The target is a glycine zipper family protein from Flavobacteriales. Its binding site is almost entirely helical and has two kinds of surface: a polar patch rich in lysine and arginine, and a long, mostly hydrophobic stretch where leucine and methionine lie among small residues such as alanine, serine and proline.

Target sequence: MKLNSLNNSASLPQDSKAFKKREQLKRLLEALGERDLPEETLIKVNTEIDNINTLPDTSNEKEQLKVIRKAYNKIVQTVVKDVKLVPKNYYRNMWLALGMSAFGVPFGTILGLGLDNMAYISIGLPFGMAIGVAIGAQMDKKAEKDGLQLNVEG

The binder is an 86-residue minibinder with three helices.

Starting sequence: SSPGFWDAFADFVDDDVPDEVARLIADYNGRIAAVIRRTARRMREAGRRLGGEAARRAGRRYTLEATAEILRLLAEFLRDVFRILQ

The two are predicted to dock like this:
Amino acid sequence: MKLNSLNNSASLPQDSKAFKKREQLKRLLEALGERDLPEETLIKVNTEIDNINTLPDTSNEKEQLKVIRKAYNKIVQTVVKDVKLVPKNYYRNMWLALGMSAFGVPFGTILGLGLDNMAYISIGLPFGMAIGVAIGAQMDKKAEKDGLQLNVEG
Amino acid sequence: SSPGFWDAFADFVDDDVPDEVARLIADYNGRIAAVIRRTARRMREAGRRLGGEAARRAGRRYTLEATAEILRLLAEFLRDVFRILQ
């Protein structure tokens, strides 16, 4: 069993979010095709590819983006859970968001309330993002060292 | 006009963050926003009811209470994140 091909669906502007996400997915699938995936994993990934390929030709950009994002996220989740393979920057990007929320938002909010100026939230956000990126980058480095990193951007 | 920081962040989360983690982030941020709104309301009410120094003392108390609640929410958020990532 092998990966299904991603159809050339309705023309999308090259500067659209849907086009960019579709190209990102295409690169992910190419990288996965170079790996020896279990049949169970291939079935799950092919199900998500089929969800995209069955989109009507009349779908607008927003509808396409929604389906492509959902399929991309589910494919990555499946591959990480089943075989521990991650795209580049997978943990960095996840922990950037976690760091901003866990450290940036509460620190900035406490500072803004204490100084009676909520513009100070903007100071906390980069700080939280930096902490998160540091944590995530270490996890990405471990995945690369362990041979578990796909040669694609996340 | 160009999208703001928060629009870009929302797109990033939609693209690059696992759905379970994104849901926790949204819930946590919503709870922080509620603390901010409640604290602002309490400060306005104190300003109308009290004068000068008394209003300022009440405002400092409300800020401390908000800080304690935010730290409690952070602890719950981190606990939930680690439970999902286990």

Every structure here is computed, so read each effect on binding as a prediction and never as a measurement.

At the start, the binder's first helix offers aspartates to target K17, K21 and R69, and aromatic rings to the region around target M100. Its second and third helices cover the hydrophobic stretch that runs roughly from target M94 to M118. Each round makes one or more swaps in the working design, meaning the best variant so far, and is judged against it. Swaps always refer to binder positions.

Once L85V is introduced, the predicted interaction with the target weakens. The leucine, at the end of the third helix, rests against target M94 and W95. Valine is also hydrophobic but is a carbon shorter, so it may fall short of that pair. The variant cannot be placed reliably on the target, which leaves its new contacts unknown, and L85 stays.

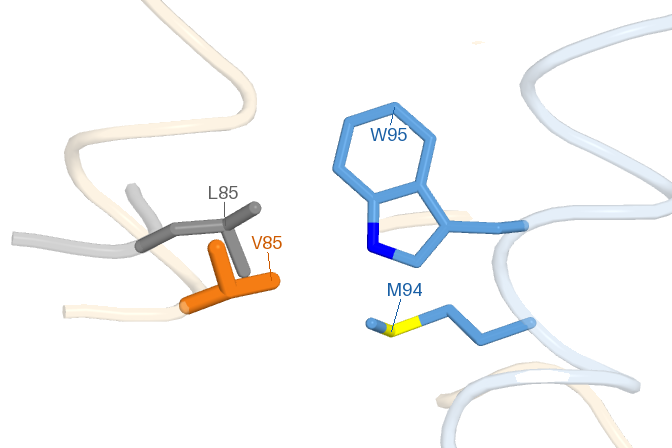
L85V beside target M94 and W95, with the old side chain in gray, the new one in orange and target residues in blue. Only one of the repeated predictions is pictured each time, with dashes for its possible hydrogen bonds; only those that persist from model to model count as bonds in the text.

In silico, D11N should lower affinity for the target. D11, on the first helix, forms salt bridges with target K17 and R69. Asparagine has nearly the same shape without the negative charge, so lost attraction to this basic patch is the likely cause, although the model gives no dependable arrangement to inspect. The aspartate is retained.

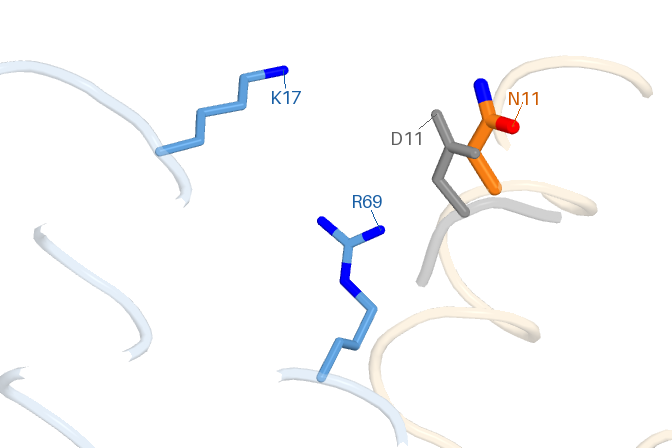
D11N with target K17 and R69.

The computed effect of F77Y on binding is detrimental. The phenylalanine reaches from the third helix to target L98, S101 and A102. Tyrosine adds a hydroxyl, which needs extra room and is costly to take out of water. Either could matter here, but the variant's position on the target is uncertain. The starting sequence remains the working design.

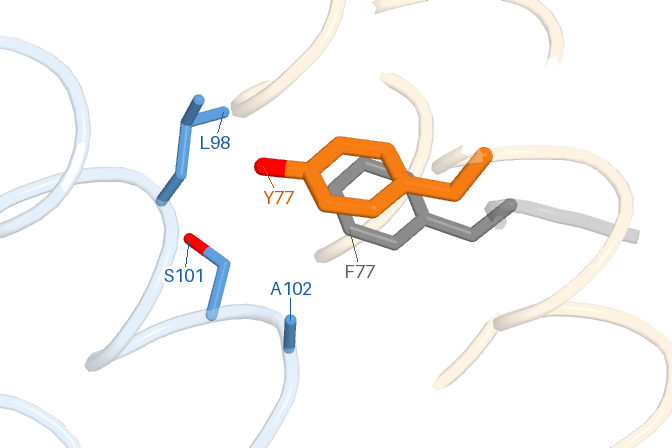
F77Y with target L98, S101 and A102.

What is modeled next is I36A, and it appears to enhance binding. The isoleucine on the second helix lies against target T109 and M118, whereas alanine only grazes those residues and target L113. Elsewhere, binder D19 gains a hydrogen bond to target N73, and binder T63 loses contact with target L113. Removing bulk may let the binder settle a little differently, a reminder that a side chain can touch the target without helping. I36A enters the working design.

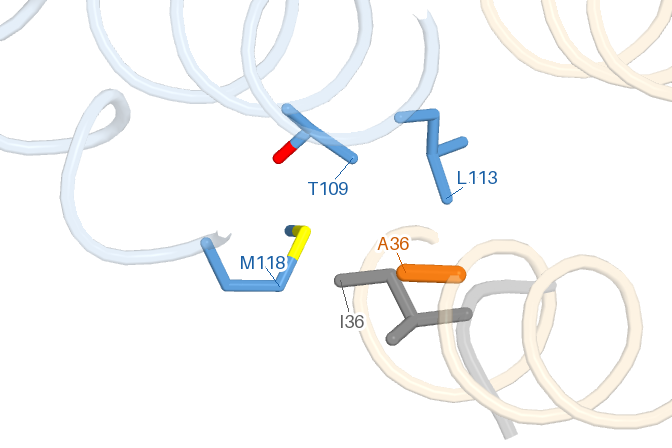
I36A with target T109, L113 and M118.

If D15W/T39I/T67L is engineered into this binder, the target is expected to find it a far looser partner. D15 makes salt bridges with target K21 and R69, along with a backbone hydrogen bond to that lysine. Binder T39 and T67 meet target L113 and I110, respectively. No trustworthy complex emerges for the variant. Trading an acid for a bulky ring beside basic residues is a plausible cause, but the swaps cannot be separated, and all are dropped.

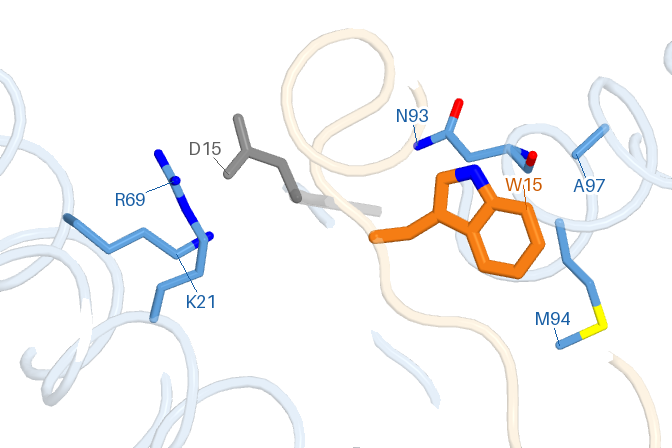
D15W with target K21, R69, N93, M94 and A97.

Once L74I is in place, the modeled interaction weakens. Leucine at this third-helix position touches target A102, while isoleucine touches target P106. Binder Y28 picks up target A102, and binder P18 loses a contact with target Y90. The two side chains are isomers, which points to shape as the cause: branching next to the backbone may fit less well in a residue of this size. The swap is set aside.

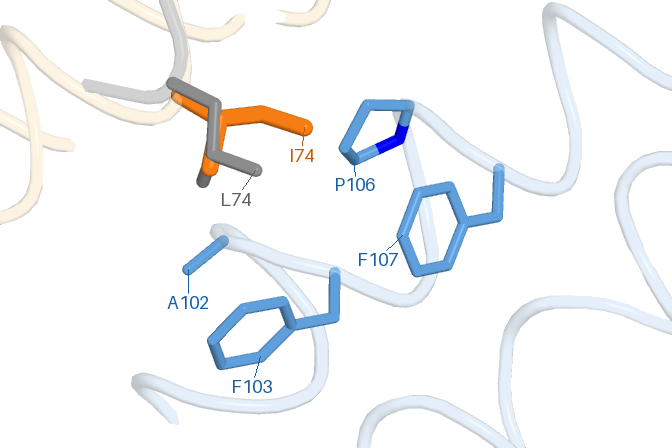
L74I with target A102, F103, P106 and F107, the old binder laid onto the new pose.

In silico, T67W should lower affinity sharply. The small threonine on the third helix sits against target I110. Tryptophan is the largest side chain and may hold the helices of the two proteins apart, though the model cannot settle on a binding mode that would confirm this. T67 stays.

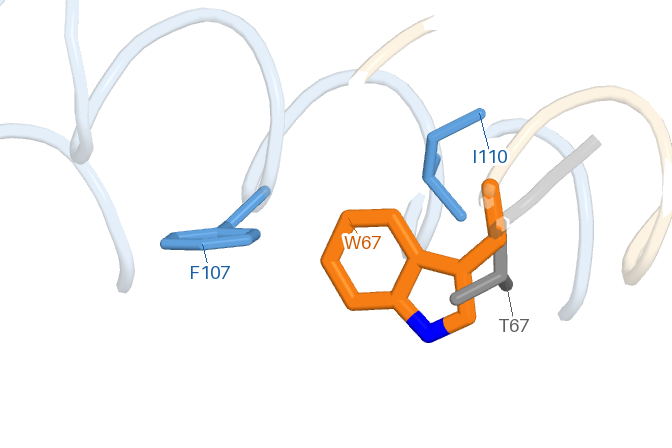
T67W with target F107 and I110.

The predicted effect of F77W on binding is unfavorable. Tryptophan meets the same target residues as phenylalanine, L98, S101 and A102, so its larger ring wins no new partner. Meanwhile, the hydrogen bond from binder D19 to target N73 disappears. The added bulk may nudge the binder out of position, and phenylalanine is kept.

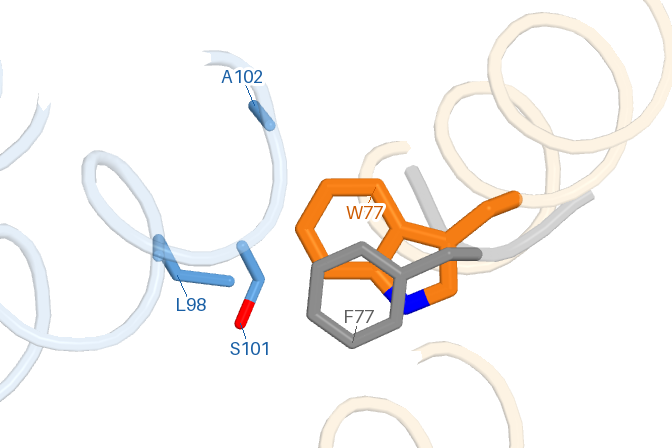
F77W with target L98, S101 and A102.

The variant modeled in this round is E20K/Y28R/N29L, and it appears to impair binding. All three positions are on the second helix. E20 hydrogen bonds to target Q77, while Y28 hydrogen bonds to the backbone of target S101 and leans on target S101 and P106. Neither the new lysine nor the new arginine holds a lasting contact, and binder D14 loses a salt bridge to target R69.

There are gains too: L29 sits against target S101 and V105, which asparagine only brushes, and binder P18 and I32 reach target Q77 and P106, respectively. The added packing seems not to repay the lost polar bonds, although no single swap can be blamed. None is carried forward.

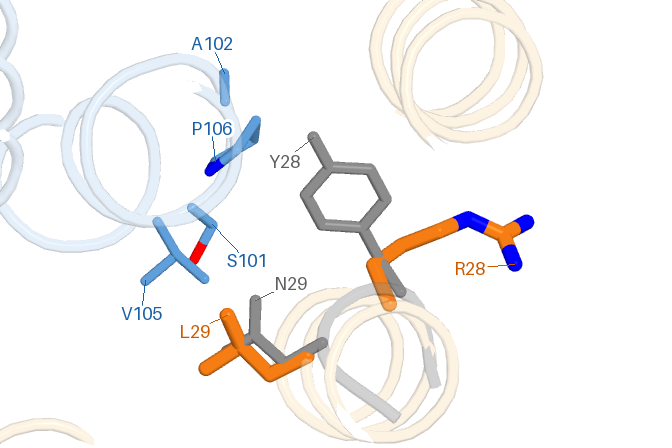
Y28R/N29L with target S101, A102, V105 and P106.

If Y28H is built into the binder, the target is predicted to find it a much tighter partner. Histidine preserves both the contact with target S101 and the hydrogen bond to its backbone, while giving up target P106. Binder I32 now reaches that proline, binder N29 meets target V105, and binder T63 regains target L113, although the salt bridge from binder D14 to target R69 is lost. A smaller ring that still donates the hydrogen bond may let neighboring residues lie closer to the target. Y28H joins I36A in the working design.

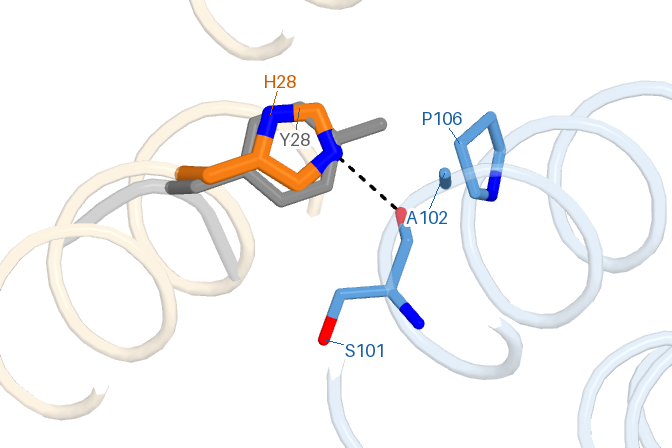
Y28H with target S101, A102 and P106.

Once F77Y is introduced into this updated design, the computed interaction weakens again. This time the contacts can be read: tyrosine hydrogen bonds to the backbone of target L98 and stays against target S101 and A102, but its packing with the leucine is gone. A new hydrogen bond need not be a net gain, since it may only replace bonds that the hydroxyl would make with water. F77 remains.

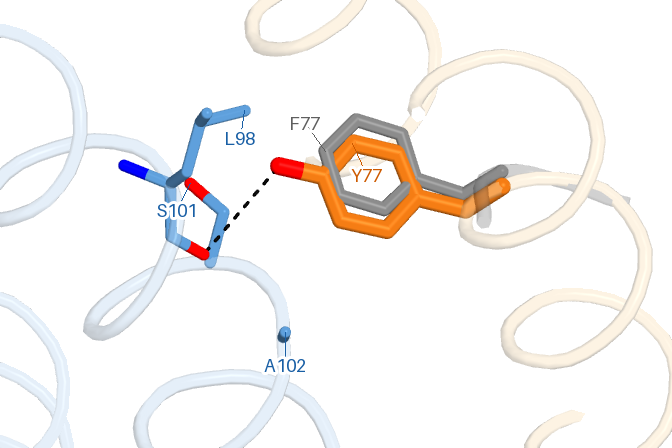
F77Y in the H28 design, with target L98, S101 and A102.

In silico, I32M should reduce affinity for the target. From the second helix, isoleucine spans target V105, P106 and T109. Methionine keeps the valine and proline but loses the threonine, and binder N29 slips away from target V105. A compact, branched side chain probably fills this spot better than a long, flexible one, so I32 is retained.

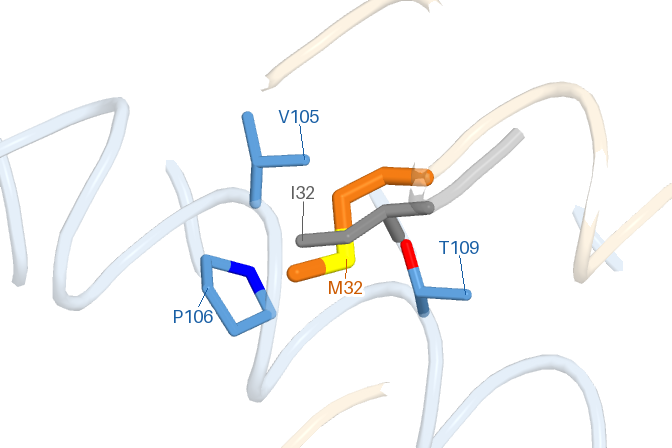
I32M with target V105, P106 and T109.

The modeled effect of D16N on binding is favorable. The aspartate at the end of the first helix simply rests against target N93, and asparagine adds a hydrogen bond to that contact. Nearby, binder D11 gains a salt bridge with target R69, D15 presses against the same arginine, and binder V17 makes a backbone hydrogen bond to target N73. Binder F5, P18 and V21 lose contacts with target M100, Y90 and M94, respectively.

This is the same chemical change as D11N in a different setting. Position 11 faces positive charges, whereas position 16 faces a neutral amide, where being able to both donate and accept hydrogen bonds is plausibly worth more than a charge. D16N is carried forward.

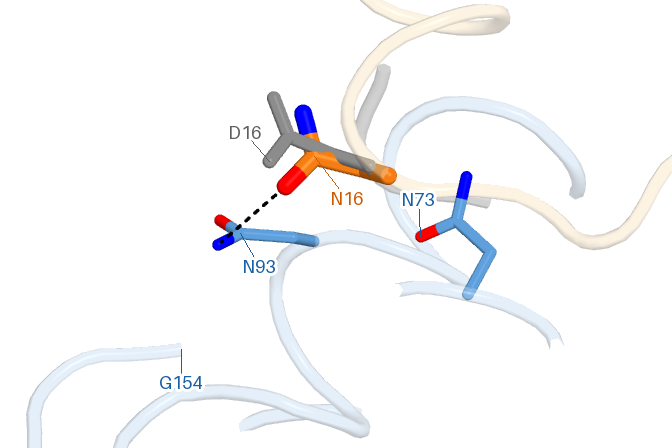
D16N with target N73, N93 and G154.

What is modeled here is L74H, and it appears to impair binding severely. Histidine keeps leucine's contact with target A102, hydrogen bonds to that residue's backbone and also reaches target F103. Elsewhere, binder F5 trades target M129 for M100 and binder F77 gains target L98, while binder P18 and N29 lose target M94 and V105. These contacts alone do not explain so large a drop. A rigid polar ring may be costly to bury in this close, hydrophobic spot. The swap is discarded.

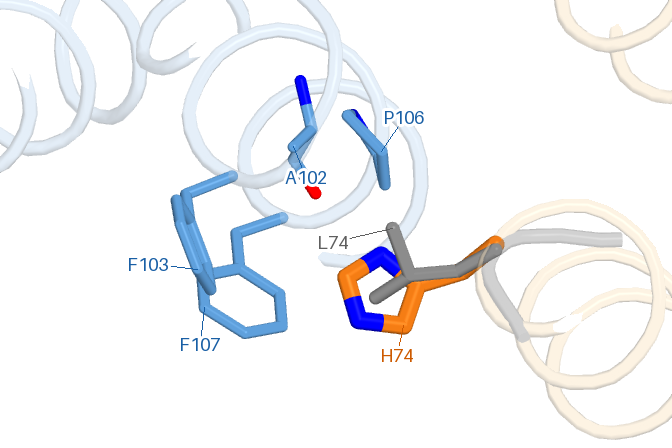
L74H with target A102, F103, P106 and F107.

If A40Q/G59H/L74T is engineered into the binder, the target is expected to find it a tighter partner. Neither A40 on the second helix nor G59 on the third has a consistent partner on the target. Q40 now extends to target M118, while H59 hydrogen bonds to the backbone of target L113 and lies against target G114 and D116. T74 retains target A102 and adds target P106. Binder L78 also meets target A102, binder T63 shifts from target L113 to G114, and binder N29 loses target V105.

The gain could come from the wider footprint, from the smaller residue at position 74, or from both. The swaps enter the working design together, with no way to credit one alone.

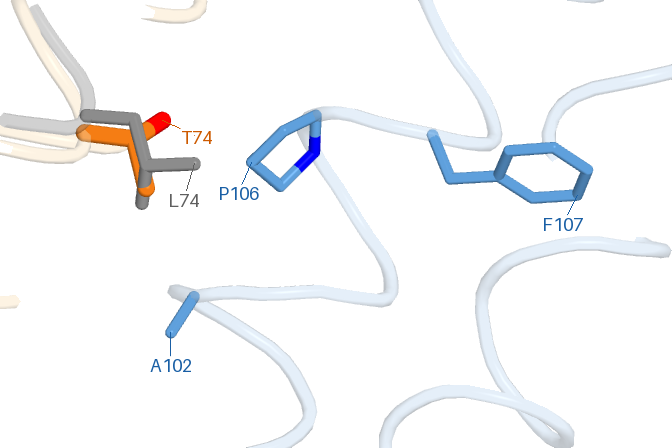
L74T with target A102, P106 and F107.

Once D19P is introduced, the predicted interaction persists essentially unaltered. The aspartate at the start of the second helix only skims target K70 in the working design. Proline contacts target K74, and binder T63 loses target G114. Proline is often tolerated in the first turn of a helix, where its missing backbone NH matters little, which may be why it costs nothing evident. With no clear gain, D19 stays.

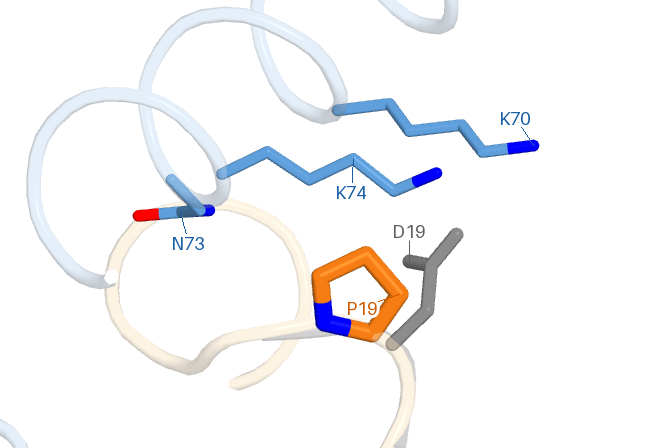
D19P with target K70, N73 and K74.

In silico, E20G should not appreciably alter affinity. Glycine removes the hydrogen bond from this second-helix glutamate to target Q77 and supplies no contact in its place. That bond apparently contributes little, perhaps because water can satisfy both partners about as well. The working design keeps E20.

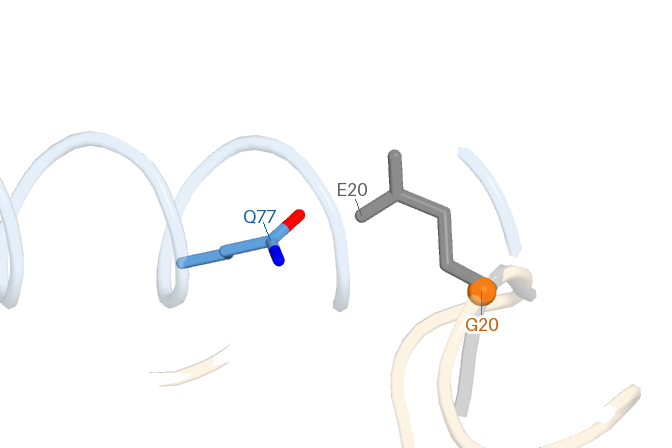
E20G with target Q77.

The computed effect of H28N on binding is about neutral. Asparagine maintains the hydrogen bond to the backbone of target S101 and replaces the ring's packing with further hydrogen bonding to that serine. Binder N29 also bonds to the serine, and binder I32 gains target P106 as binder T74 loses it. This fits the idea that position 28 suits a compact hydrogen bond donor, with or without a ring. H28 is retained.

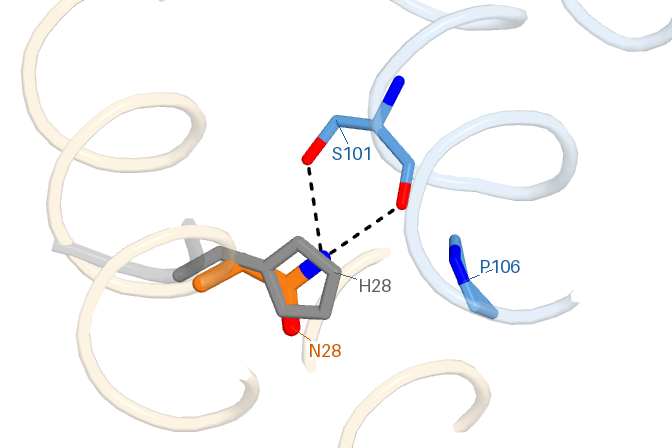
H28N with target S101 and P106.

The best design of the series carries D16N/Y28H/I36A/A40Q/G59H/L74T. It is predicted to bind far better than the starting design, and its interface is modeled with confidence.

Final sequence: SSPGFWDAFADFVDDNVPDEVARLIADHNGRIAAVARRTQRRMREAGRRLGGEAARRAHRRYTLEATAEILRLTAEFLRDVFRILQ

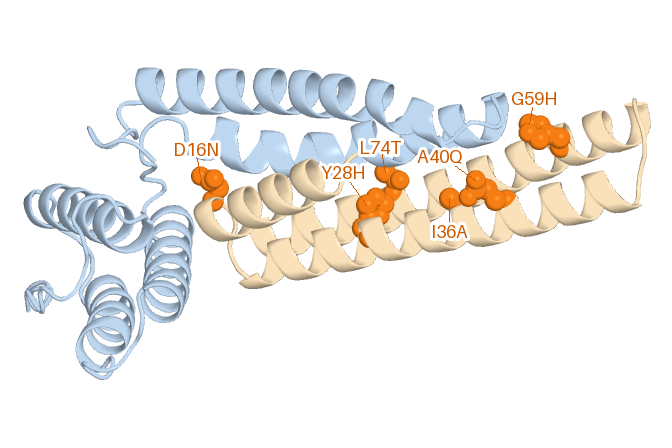
The whole final complex, with the target in pale blue, the binder in pale orange and the side chains that differ from the start as orange spheres.

At this target's polar patch, the predictions favor matching each binder residue to its immediate partner. Aspartates at positions 11 and 15 face target K17, K21 and R69, with the more direct evidence at 11, while a neutral amide at 16 suits target N93. Along the hydrophobic stretch, they favor a branched isoleucine at binder position 32, a plain phenylalanine ring at 77 and the reach of leucine at 85. Binder F5, W6, F9, F12, I25, I70 and V81 also line the modeled interface, although no round tests them.

Where the helices meet, the predictions often favor smaller side chains on the binder: histidine or asparagine at 28 to bond with the backbone of target S101, alanine at 36, and threonine over tryptophan at 67. Threonine at 74 is favored as part of a set with Q40 and H59, which extend the interface toward target L113 through M118. The changes to avoid, by these predictions, are removing the charge at 11, shortening 85, putting methionine at 32, enlarging the ring at 77, and placing tryptophan at 67 or histidine or isoleucine at 74.